# Nanobody variants against an HPt domain-containing protein from Victivallales

The target is an HPt domain-containing protein from Victivallales, and the binder is a nanobody.

Target sequence: MNEQFRAHLAGTLGIDDAELQDELIAEYKRTVTDSIAQMKEAAAAVDFERLRRLGHALKGCALNIGHPAAHECSLGIENGAKESDIAACNARIAELIRLAAELE

Starting nanobody, numbered sequentially along the chain: EVQLQASGGGLVQPGGSLRLSCAASGIRSTLYAMSWYRQAPGKQREVVATIKINGDTNYQDSVEGRFTISRDMAKNTVYLQMNSLKPEDTAVYFCNAKLLLGPDEDYWGQGTQVTVSS

Co-folded model of the target and the binder:
Amino acid sequence: MNEQFRAHLAGTLGIDDAELQDELIAEYKRTVTDSIAQMKEAAAAVDFERLRRLGHALKGCALNIGHPAAHECSLGIENGAKESDIAACNARIAELIRLAAELE
Amino acid sequence: EVQLQASGGGLVQPGGSLRLSCAASGIRSTLYAMSWYRQAPGKQREVVATIKINGDTNYQDSVEGRFTISRDMAKNTVYLQMNSLKPEDTAVYFCNAKLLLGPDEDYWGQGTQVTVSS
């Protein structure tokens, strides 16, 4: 996974400093973990506006780091929230949890 | 929390110059881009110039060749050198920043007034 992220940072964003890439990848992994925790809380409260904001934010992070699978999950959470579809949001949160485990 | 502090505005005659500064503090995440926007009375806020983390710059057509955006990465400060100022450049100028890995939201500083008048 890390090499995929480094290639995207260099090729798409012009960020080819290895130390900066490592810092950004570490920041992304922390962001995913924190976002999942907050998404679980928002889903339990059926807080669609919070789910929409969390999905939108993580979608942007996933795009910039080069993580298409997480981008799709985050978009799904955002769209599920806009449609007030808690089941769709929960399904995508479960997928995101599996993707986060793969970042190890 | 990211905070932006803009300064350098003032009153200047046509043909004159001003240099705006915007210092960012509270940075815990990498900034992707910093921009200058302006808003004239009764008009929508519009982008004037942008500088990205990789050094790429972009300018509104009406200011290209007259304005130069630059940065000091050590100070997390962006500058807008404004030369050959025209009355049409009169506006409140705002600085803006975007995080690379964070909410897809803009961070805004307070505006600084630029007035170009005889």
């Amino acid at each position: 996974m890390n090499e995929q992220f480094r290639a995207h940072l260099a090729g798409t964003l012009g960020i080819d400093d290895a130390e900066l890439q490592d810092e950004l990848i570490a920041e992304y992994k922390r962001t995913v973990t924190d976002s999942i925790a907050q998404m679980k809380e928002a889903a339990a409260a059926v807080d669609f506006e919070r789910l929409r904001r969390l999905g939108h934010a993580l979608k942007g992070c996933a795009l910039n780091i080069g993580h298409p699978a997480a981008h799709e999950c985050s978009l799904g959470i955002e769209n599920g929230a806009k449609e007030s579809d808690i089941a769709a949001c929960n399904a995508r949160i479960a997928e995101l949890i599996r993707l986060a485990a793969e970042l190890e | 929390e990211v905070q932006l502090q803009a300064s350098g505005g003032g009153l200047v005659q046509p043909g004159g110059s001003l240099r705006l500064s915007c210092a960012a503090s509270g940075i815990r995440s990498t900034l992707y881009a910093m921009s200058w926007y302006r808003q004239a009375p009764g008009k929508q806020r519009e982008v004037v110039a942008t500088i990205k983390i990789n050094g790429d710059t972009n300018y509104q057509d009406s200011v290209e060749g007259r304005f130069t955006i630059s940065r000091d990465m050590a100070k997390n400060t962006v500058y807008l050198q404004m030369n050959s100022l025209k009355p049409e450049d009169t506006a409140v100028y705002f600085c803006n920043a975007k995080l690379l890995l964070g909410p897809d939201e803009d961070y805004w500083g307070q505006g600084t007034q630029v007035t170009v008048s005889s």

The structures described here, and the direction of every change in binding, are computed predictions that no measurement has confirmed.

## 1. N54D and P103R

The first variant combines two replacements, N to D at position 54 in CDR2 and P to R at position 103 in CDR3. It underperforms the starting nanobody in silico, so the start remains the working design. N54 only grazes target L13 and G14, and P103 has a similarly light touch on target A57. The model does not place either new side chain reliably, so the contacts cannot explain the result. One possible reason is that both replacements bring a charge to a largely nonpolar part of the target.

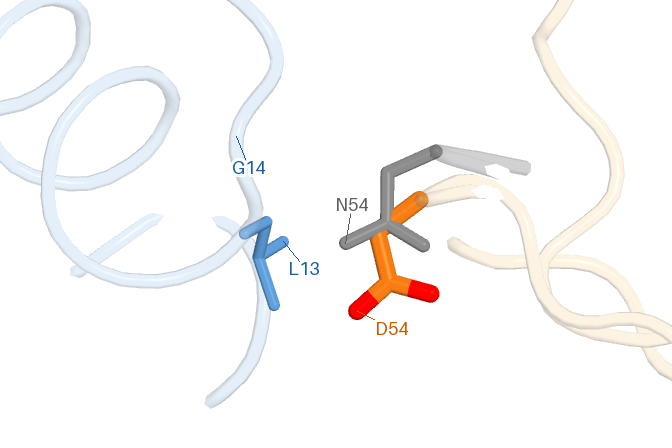
Close-up of N54D, with the old side chain in gray, the new one in orange and target residues L13 and G14 in blue. The close-ups each come from a single predicted structure, whose polar contacts are dashed; the text goes by what most predictions agree on, which may be fewer bonds.

## 2. N54T and L101M

This variant carries N to T at position 54 in CDR2 and L to M at position 101 in CDR3. It outperforms the starting nanobody in silico and becomes the new working design. T54 now rests against target I15, a firmer contact than N54 had. At position 101, leucine lies against target L24, E27, Y28 and C61; methionine keeps the last three and exchanges L24 for I65. Elsewhere, Y32 gains contact with target L13 and E105 gains a hydrogen bond to target H56, while S29 loses its hydrogen bond to target E27. The better fit to nonpolar I15 and I65 probably helps, but the two replacements are not separated.

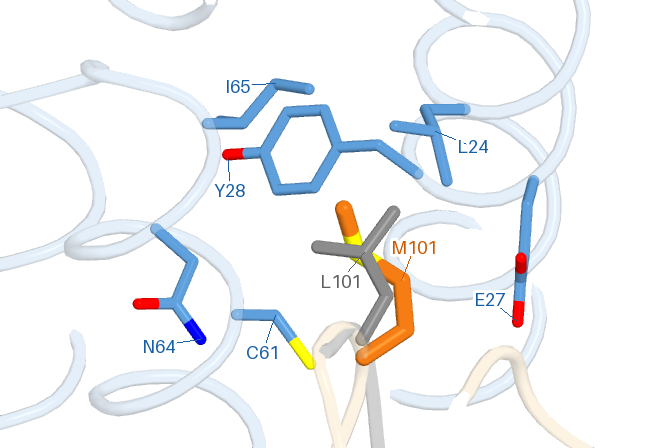
Close-up of L101M with target residues L24, E27, Y28, C61, N64 and I65.

## 3. T54V, L100A and M101Y

Three replacements come together here: T to V at position 54 in CDR2, and L to A at position 100 and M to Y at position 101 in CDR3. The variant falls far short of the working design in silico and is not carried forward. In the working design, T54 sits against target I15, and M101 covers target E27, Y28, C61 and I65. L100 lies against target L24 and N64, and its backbone also hydrogen-bonds to N64. None of the three new residues has a dependable modelled position. The smaller alanine probably gives up nonpolar contact at position 100, though the share of each replacement is unknown.

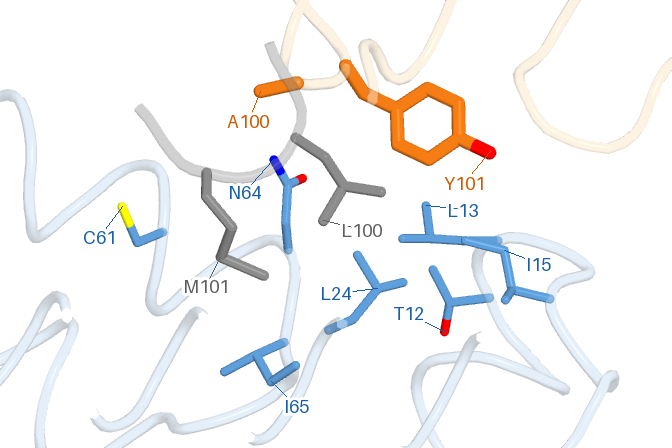
Close-up of M101Y and L100A, with the variant laid onto the earlier design's pose, showing target residues T12, L13, I15, L24, C61, N64 and I65.

## 4. T30E and P103L

The replacements are T to E at position 30 in CDR1 and P to L at position 103 in CDR3. Together they underperform the working design in silico, which stays unchanged. T30 combines contact with target L24 and hydrogen bonds to target E27, one of them from its backbone. E30 reaches both L20 and L24 but loses the bonds to E27 and places its negative charge near target E23. Repulsion between these like charges is a likely cost. L103 keeps the contact with target A57 that P103 already makes. Y32 also loses target L13 and E105 loses its bond to H56, although L100 picks up L13.

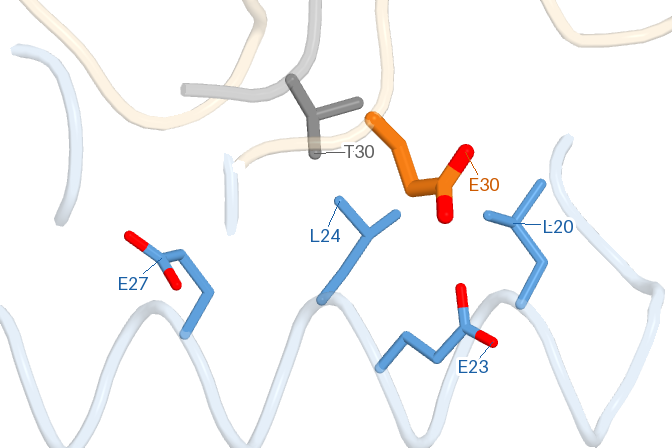
Close-up of T30E with target residues L20, E23, L24 and E27.

## 5. T30N, L100I and G102L

This variant changes T to N at position 30 in CDR1, and L to I at position 100 and G to L at position 102 in CDR3. Its predicted binding is far worse than that of the working design, which is retained. T30 and L100 supply the contacts with target L24, E27 and N64 already described, while G102 passes lightly by target A57, G60 and C61. All three new side chains lack a trustworthy placement. Leucine may be too bulky at position 102, where glycine lies close to the target, but the three effects cannot be told apart.

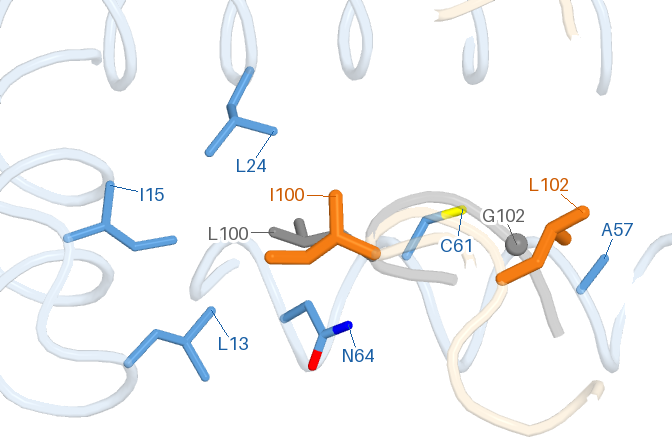
Close-up of L100I and G102L with target residues L13, I15, L24, A57, C61 and N64.

## 6. T54G, L100F and M101F

Here T becomes G at position 54 in CDR2, and both L100 and M101 in CDR3 become F. The variant performs about the same as the working design in silico, so it is not adopted. G54 keeps only a faint contact with target I15. F100 holds on to L24, N64 and the backbone hydrogen bond, and adds target L13; F101 retains every contact of M101 and adds L24. S29 regains its bond to E27 and I53 reaches L24, but Y32 loses L13, P103 loses A57 and E105 loses H56. The large nonpolar rings appear to suit this surface, with their gains probably offset by the losses.

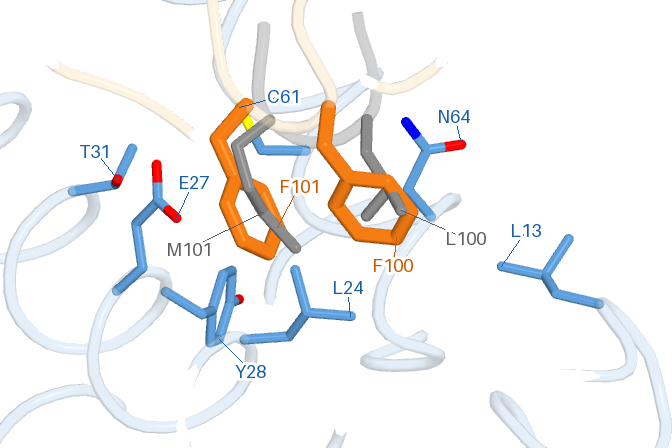
Close-up of M101F and L100F with target residues L13, L24, E27, Y28, T31, C61 and N64.

## 7. T54S, L99M and P103G

The three replacements are T to S at position 54 in CDR2, and L to M at position 99 and P to G at position 103 in CDR3. In silico, the variant underperforms the working design, which carries on unaltered. S54 gives up target I15 and just brushes G14, plausibly because serine offers less nonpolar surface than threonine. L99 has only a marginal contact with target N64, and M99 has no lasting one. G103 replaces the contact of P103 with A57 by weak touches on A57, G60, C61 and N64. The hydrogen bond to target H56 passes from E105 to D104, and S29 regains its bond to E27.

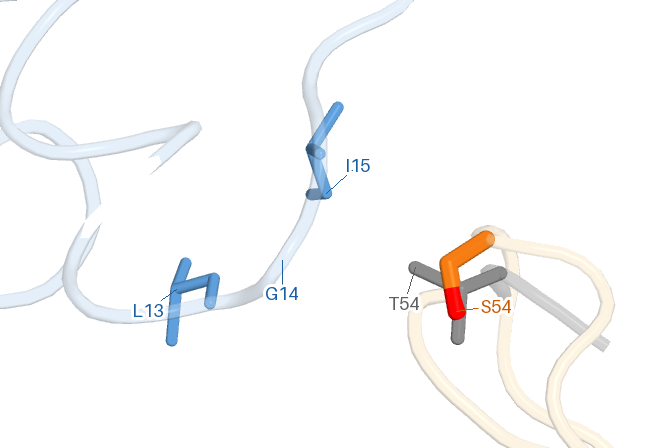
Close-up of T54S with target residues L13, G14 and I15.

## 8. T54S, D104E and E105D

This variant pairs T to S at position 54 in CDR2 with two CDR3 replacements, D to E at position 104 and E to D at position 105. It too underperforms the working design in silico and is set aside. S54 again loses target I15 and keeps only slight contact with G14. D104 has a light touch on target H56 and G60 that E104 does not maintain. D105 loses the hydrogen bond that E105 makes to H56; its shorter side chain may not reach, even though the charge is the same.

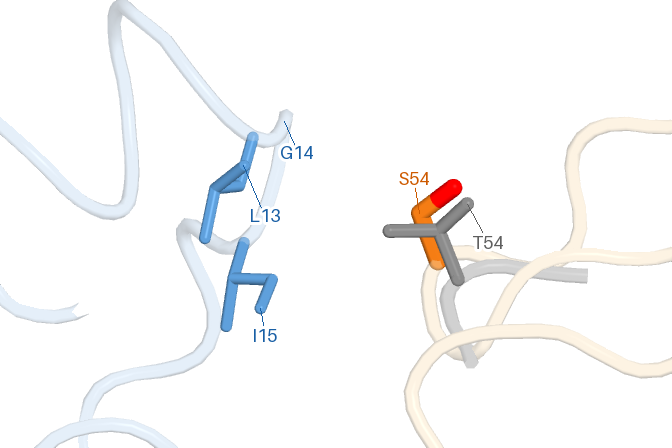
Close-up of T54S with target residues L13, G14 and I15.

## 9. R28T

A single replacement, R to T at position 28 in CDR1, outperforms the working design in silico and is carried forward. R28 lies at the fringe of the interface, with a slight contact to target E27, and T28 has no steady contact at all. The contacts therefore do not explain the gain. It is also not what charge alone would suggest, since arginine and glutamate carry opposite charges.

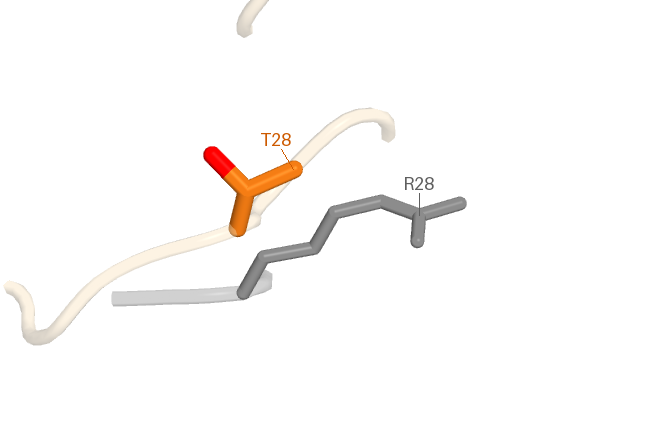
Close-up of R28T, where no target residue is close enough to be drawn.

## 10. A33S and K98E

The replacements are A to S at position 33 in CDR1 and K to E at position 98, at the start of CDR3. The variant underperforms the working design in silico, so R28T remains the latest change kept. Neither position has a steady target contact before or after. The differences appear elsewhere: Y32 loses target L13, P103 loses A57 and E105 loses its bond to H56, while S29 regains its bond to E27. An indirect effect on the neighboring loops is a reasonable inference, but it cannot be assigned to one replacement.

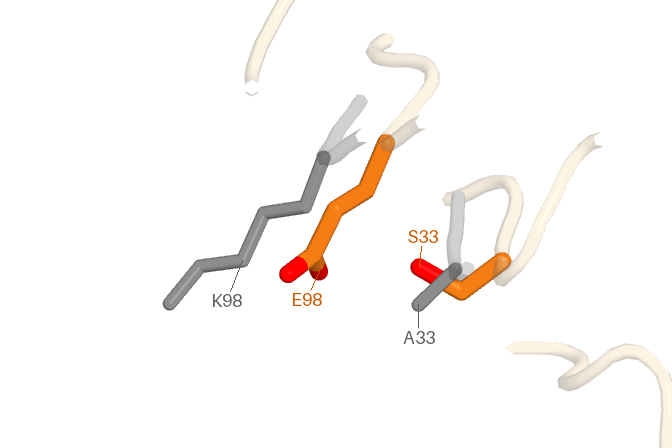
Close-up of A33S and K98E, where no target residue is close enough to be drawn.

## 11. L100D

L to D at position 100 in CDR3 is the only replacement, and it makes predicted binding far worse. The working design keeps L100, which lies against target L24 and N64 and bonds to N64 through its backbone. D100 has no reliable modelled position. Since nothing else changes, the loss belongs to this replacement, probably because a charged side chain is a poor substitute for a nonpolar one beside L24.

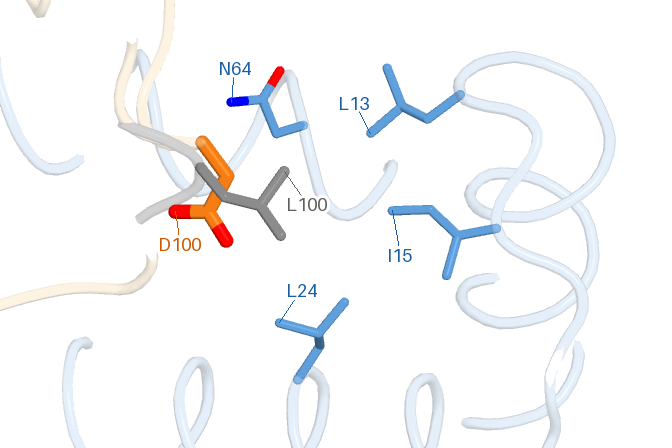
Close-up of L100D, with the variant laid onto the earlier design's pose, showing target residues L13, I15, L24 and N64.

## 12. T54Q, M101Y and G102M

This variant changes T to Q at position 54 in CDR2, and M to Y at position 101 and G to M at position 102 in CDR3. It underperforms the working design by a large margin in silico and is dropped. The residues replaced include T54, which sits on target I15, and M101, which covers E27, Y28, C61 and I65. None of the new side chains is placed with confidence. Added bulk at position 102 is again a possible cause, but Y101 and Q54 could contribute as much.

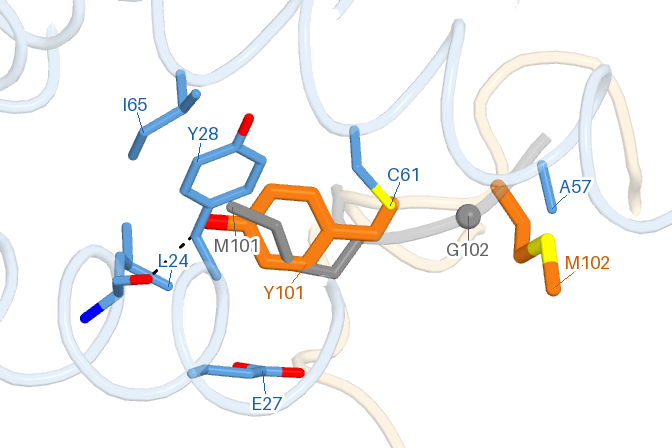
Close-up of M101Y and G102M with target residues L24, E27, Y28, A57, C61 and I65.

## 13. T30S and E105Y

With T to S at position 30 in CDR1 and E to Y at position 105 in CDR3, the variant underperforms the working design in silico and is not kept. S30 preserves both hydrogen bonds to target E27 but loses contact with L24, consistent with its smaller nonpolar surface. Y105 loses the bond to target H56 and finds no steady contact in exchange. Either loss could matter.

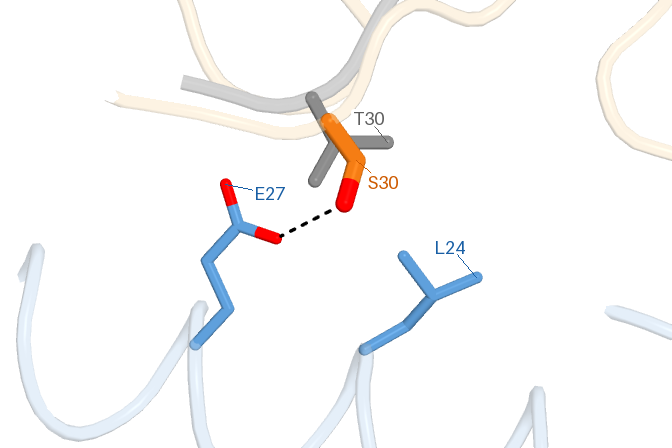
Close-up of T30S with target residues L24 and E27.

## 14. T57I and E105I

The replacements are T to I at position 57 in CDR2 and E to I at position 105 in CDR3. In silico the pair falls below the working design, which stands. Position 57 has no steady target contact with either residue. At position 105, the hydrogen bond to target H56 gives way to a glancing touch, as expected for a side chain that cannot hydrogen-bond.

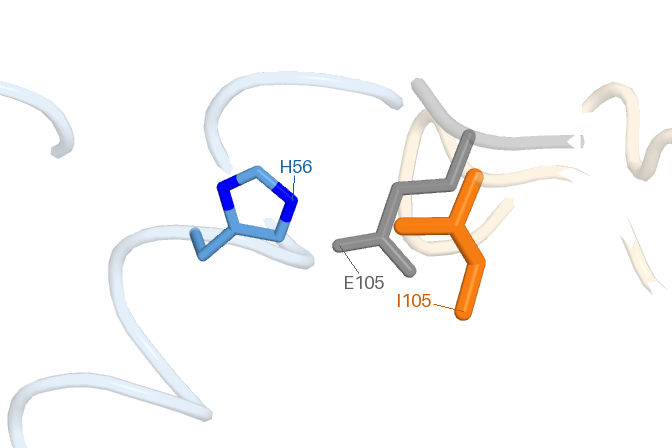
Close-up of E105I with target residue H56.

## 15. S29K and E105F

This variant joins S to K at position 29 in CDR1 with E to F at position 105 in CDR3. It matches the working design in silico, without a clear difference, and is not carried forward. F105 gives up the hydrogen bond to target H56 and settles against A57, G60 and C61, while L100 gains L13. K29 has no steady contact; S29 had only a faint one with E27. Against these gains, T30 loses both hydrogen bonds to E27 and I53 loses I15, which may explain the even balance.

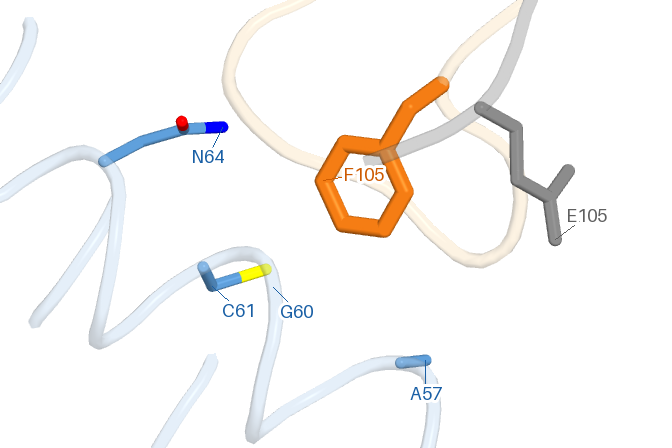
Close-up of E105F, with the old binder laid onto the new pose, showing target residues A57, G60, C61 and N64.

## 16. S29K, L99A and E105F

S to K at position 29 and E to F at position 105 return, now with L to A at position 99 in CDR3. The variant outperforms the working design by a wide margin in silico and replaces it. F105 again covers target A57, G60 and C61, and L100 again gains L13, while P103 loses A57. This time the bonds from T30 to E27 survive. Only L99A separates this variant from the previous one, so it makes the difference when K29 and F105 are present. A99 itself has no steady contact, so its benefit may be indirect, perhaps through its smaller size.

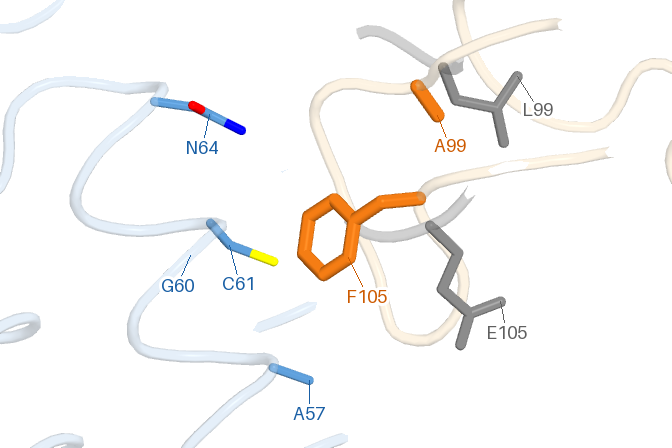
Close-up of E105F and L99A, with the old binder laid onto the new pose, showing target residues A57, G60, C61 and N64.

## 17. T30R

One replacement, T to R at position 30 in CDR1, leaves the variant far behind the working design in silico, and T30 is kept. R30 lies against target L20 and L24 and forms a salt bridge with E23, but both hydrogen bonds to E27 disappear. The new charge pairing evidently does not compensate in the prediction; the loss of those bonds is a likely reason.

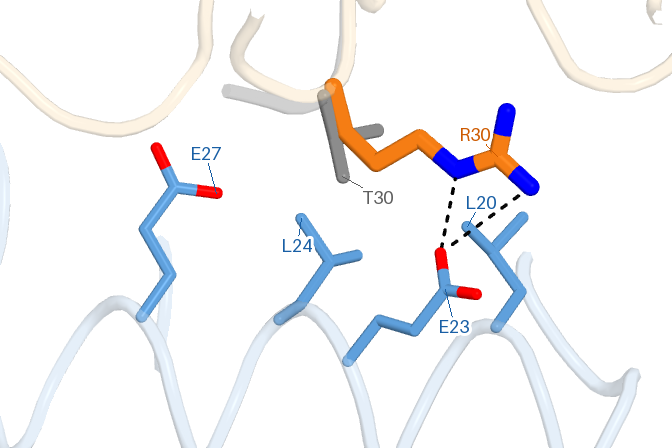
Close-up of T30R with target residues L20, E23, L24 and E27.

## 18. L100N, M101L and G102K

Three neighboring CDR3 residues change: L to N at position 100, M to L at position 101 and G to K at position 102. Predicted binding is far worse, and the working design is unchanged. L100 now spans target L13, L24 and N64, M101 covers E27, Y28, C61 and I65, and G102 has slight contact with T31 and C61. No new side chain has a reliable position. Polar asparagine is probably a poor match for L13 and L24, though the replacements are not isolated.

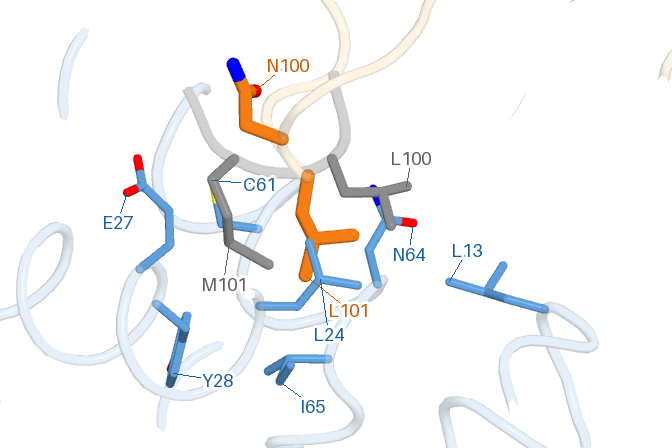
Close-up of M101L and L100N with target residues L13, L24, E27, Y28, C61, N64 and I65.

## The final design

The best design overall is the variant with S29K, L99A and E105F, which also carries N54T, L101M and R28T from earlier. It is predicted to bind far better than the starting nanobody.

Final design: EVQLQASGGGLVQPGGSLRLSCAASGITKTLYAMSWYRQAPGKQREVVATIKITGDTNYQDSVEGRFTISRDMAKNTVYLQMNSLKPEDTAVYFCNAKALMGPDFDYWGQGTQVTVSS

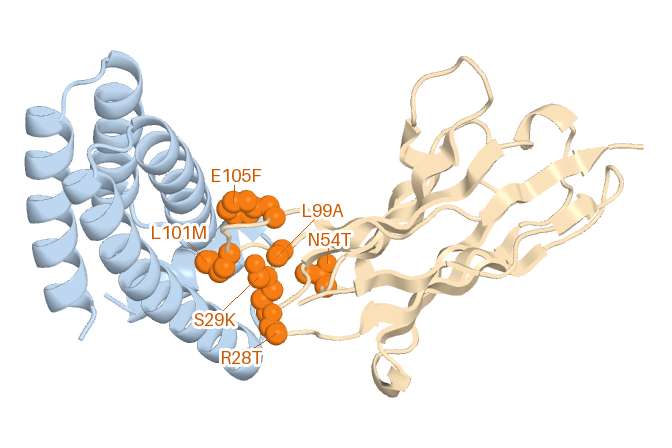
The whole final complex, with the target in pale blue, the binder in pale orange and the side chains that differ from the start as orange spheres.

## What this target wants from a binder

The predictions favor a nonpolar CDR3 set against the target's helices. Position 100 is the clearest case: leucine covers L13, L24 and N64, and aspartate alone is enough to cause a large loss. Phenylalanine is tolerated there in combination, whereas alanine, isoleucine and asparagine appear only in much weaker variants with other changes. Position 101 favors methionine, with phenylalanine a possible alternative; tyrosine fares badly in both of its combinations.

At position 105, phenylalanine is favored for its contact with A57, G60 and C61, but its large gain comes alongside K29 and A99. Aromaticity alone is not enough, since tyrosine finds no steady contact. Glycine is the safer choice at position 102, where every larger residue tried belongs to a far weaker variant.

In CDR1, position 30 favors threonine, small enough to sit by L24 and able to keep its bonds to E27. Arginine is clearly disfavored, and glutamate, asparagine and serine do no better in company. Y32 and I53 add nonpolar contacts with L13, I15 and L20, but neither was varied. Threonine at position 54 is a reasonable choice rather than a strict need, as glycine is tolerated in one combination. Finally, R28T and L99A show that residues with little or no direct contact can still shift the prediction, for reasons the contacts leave open.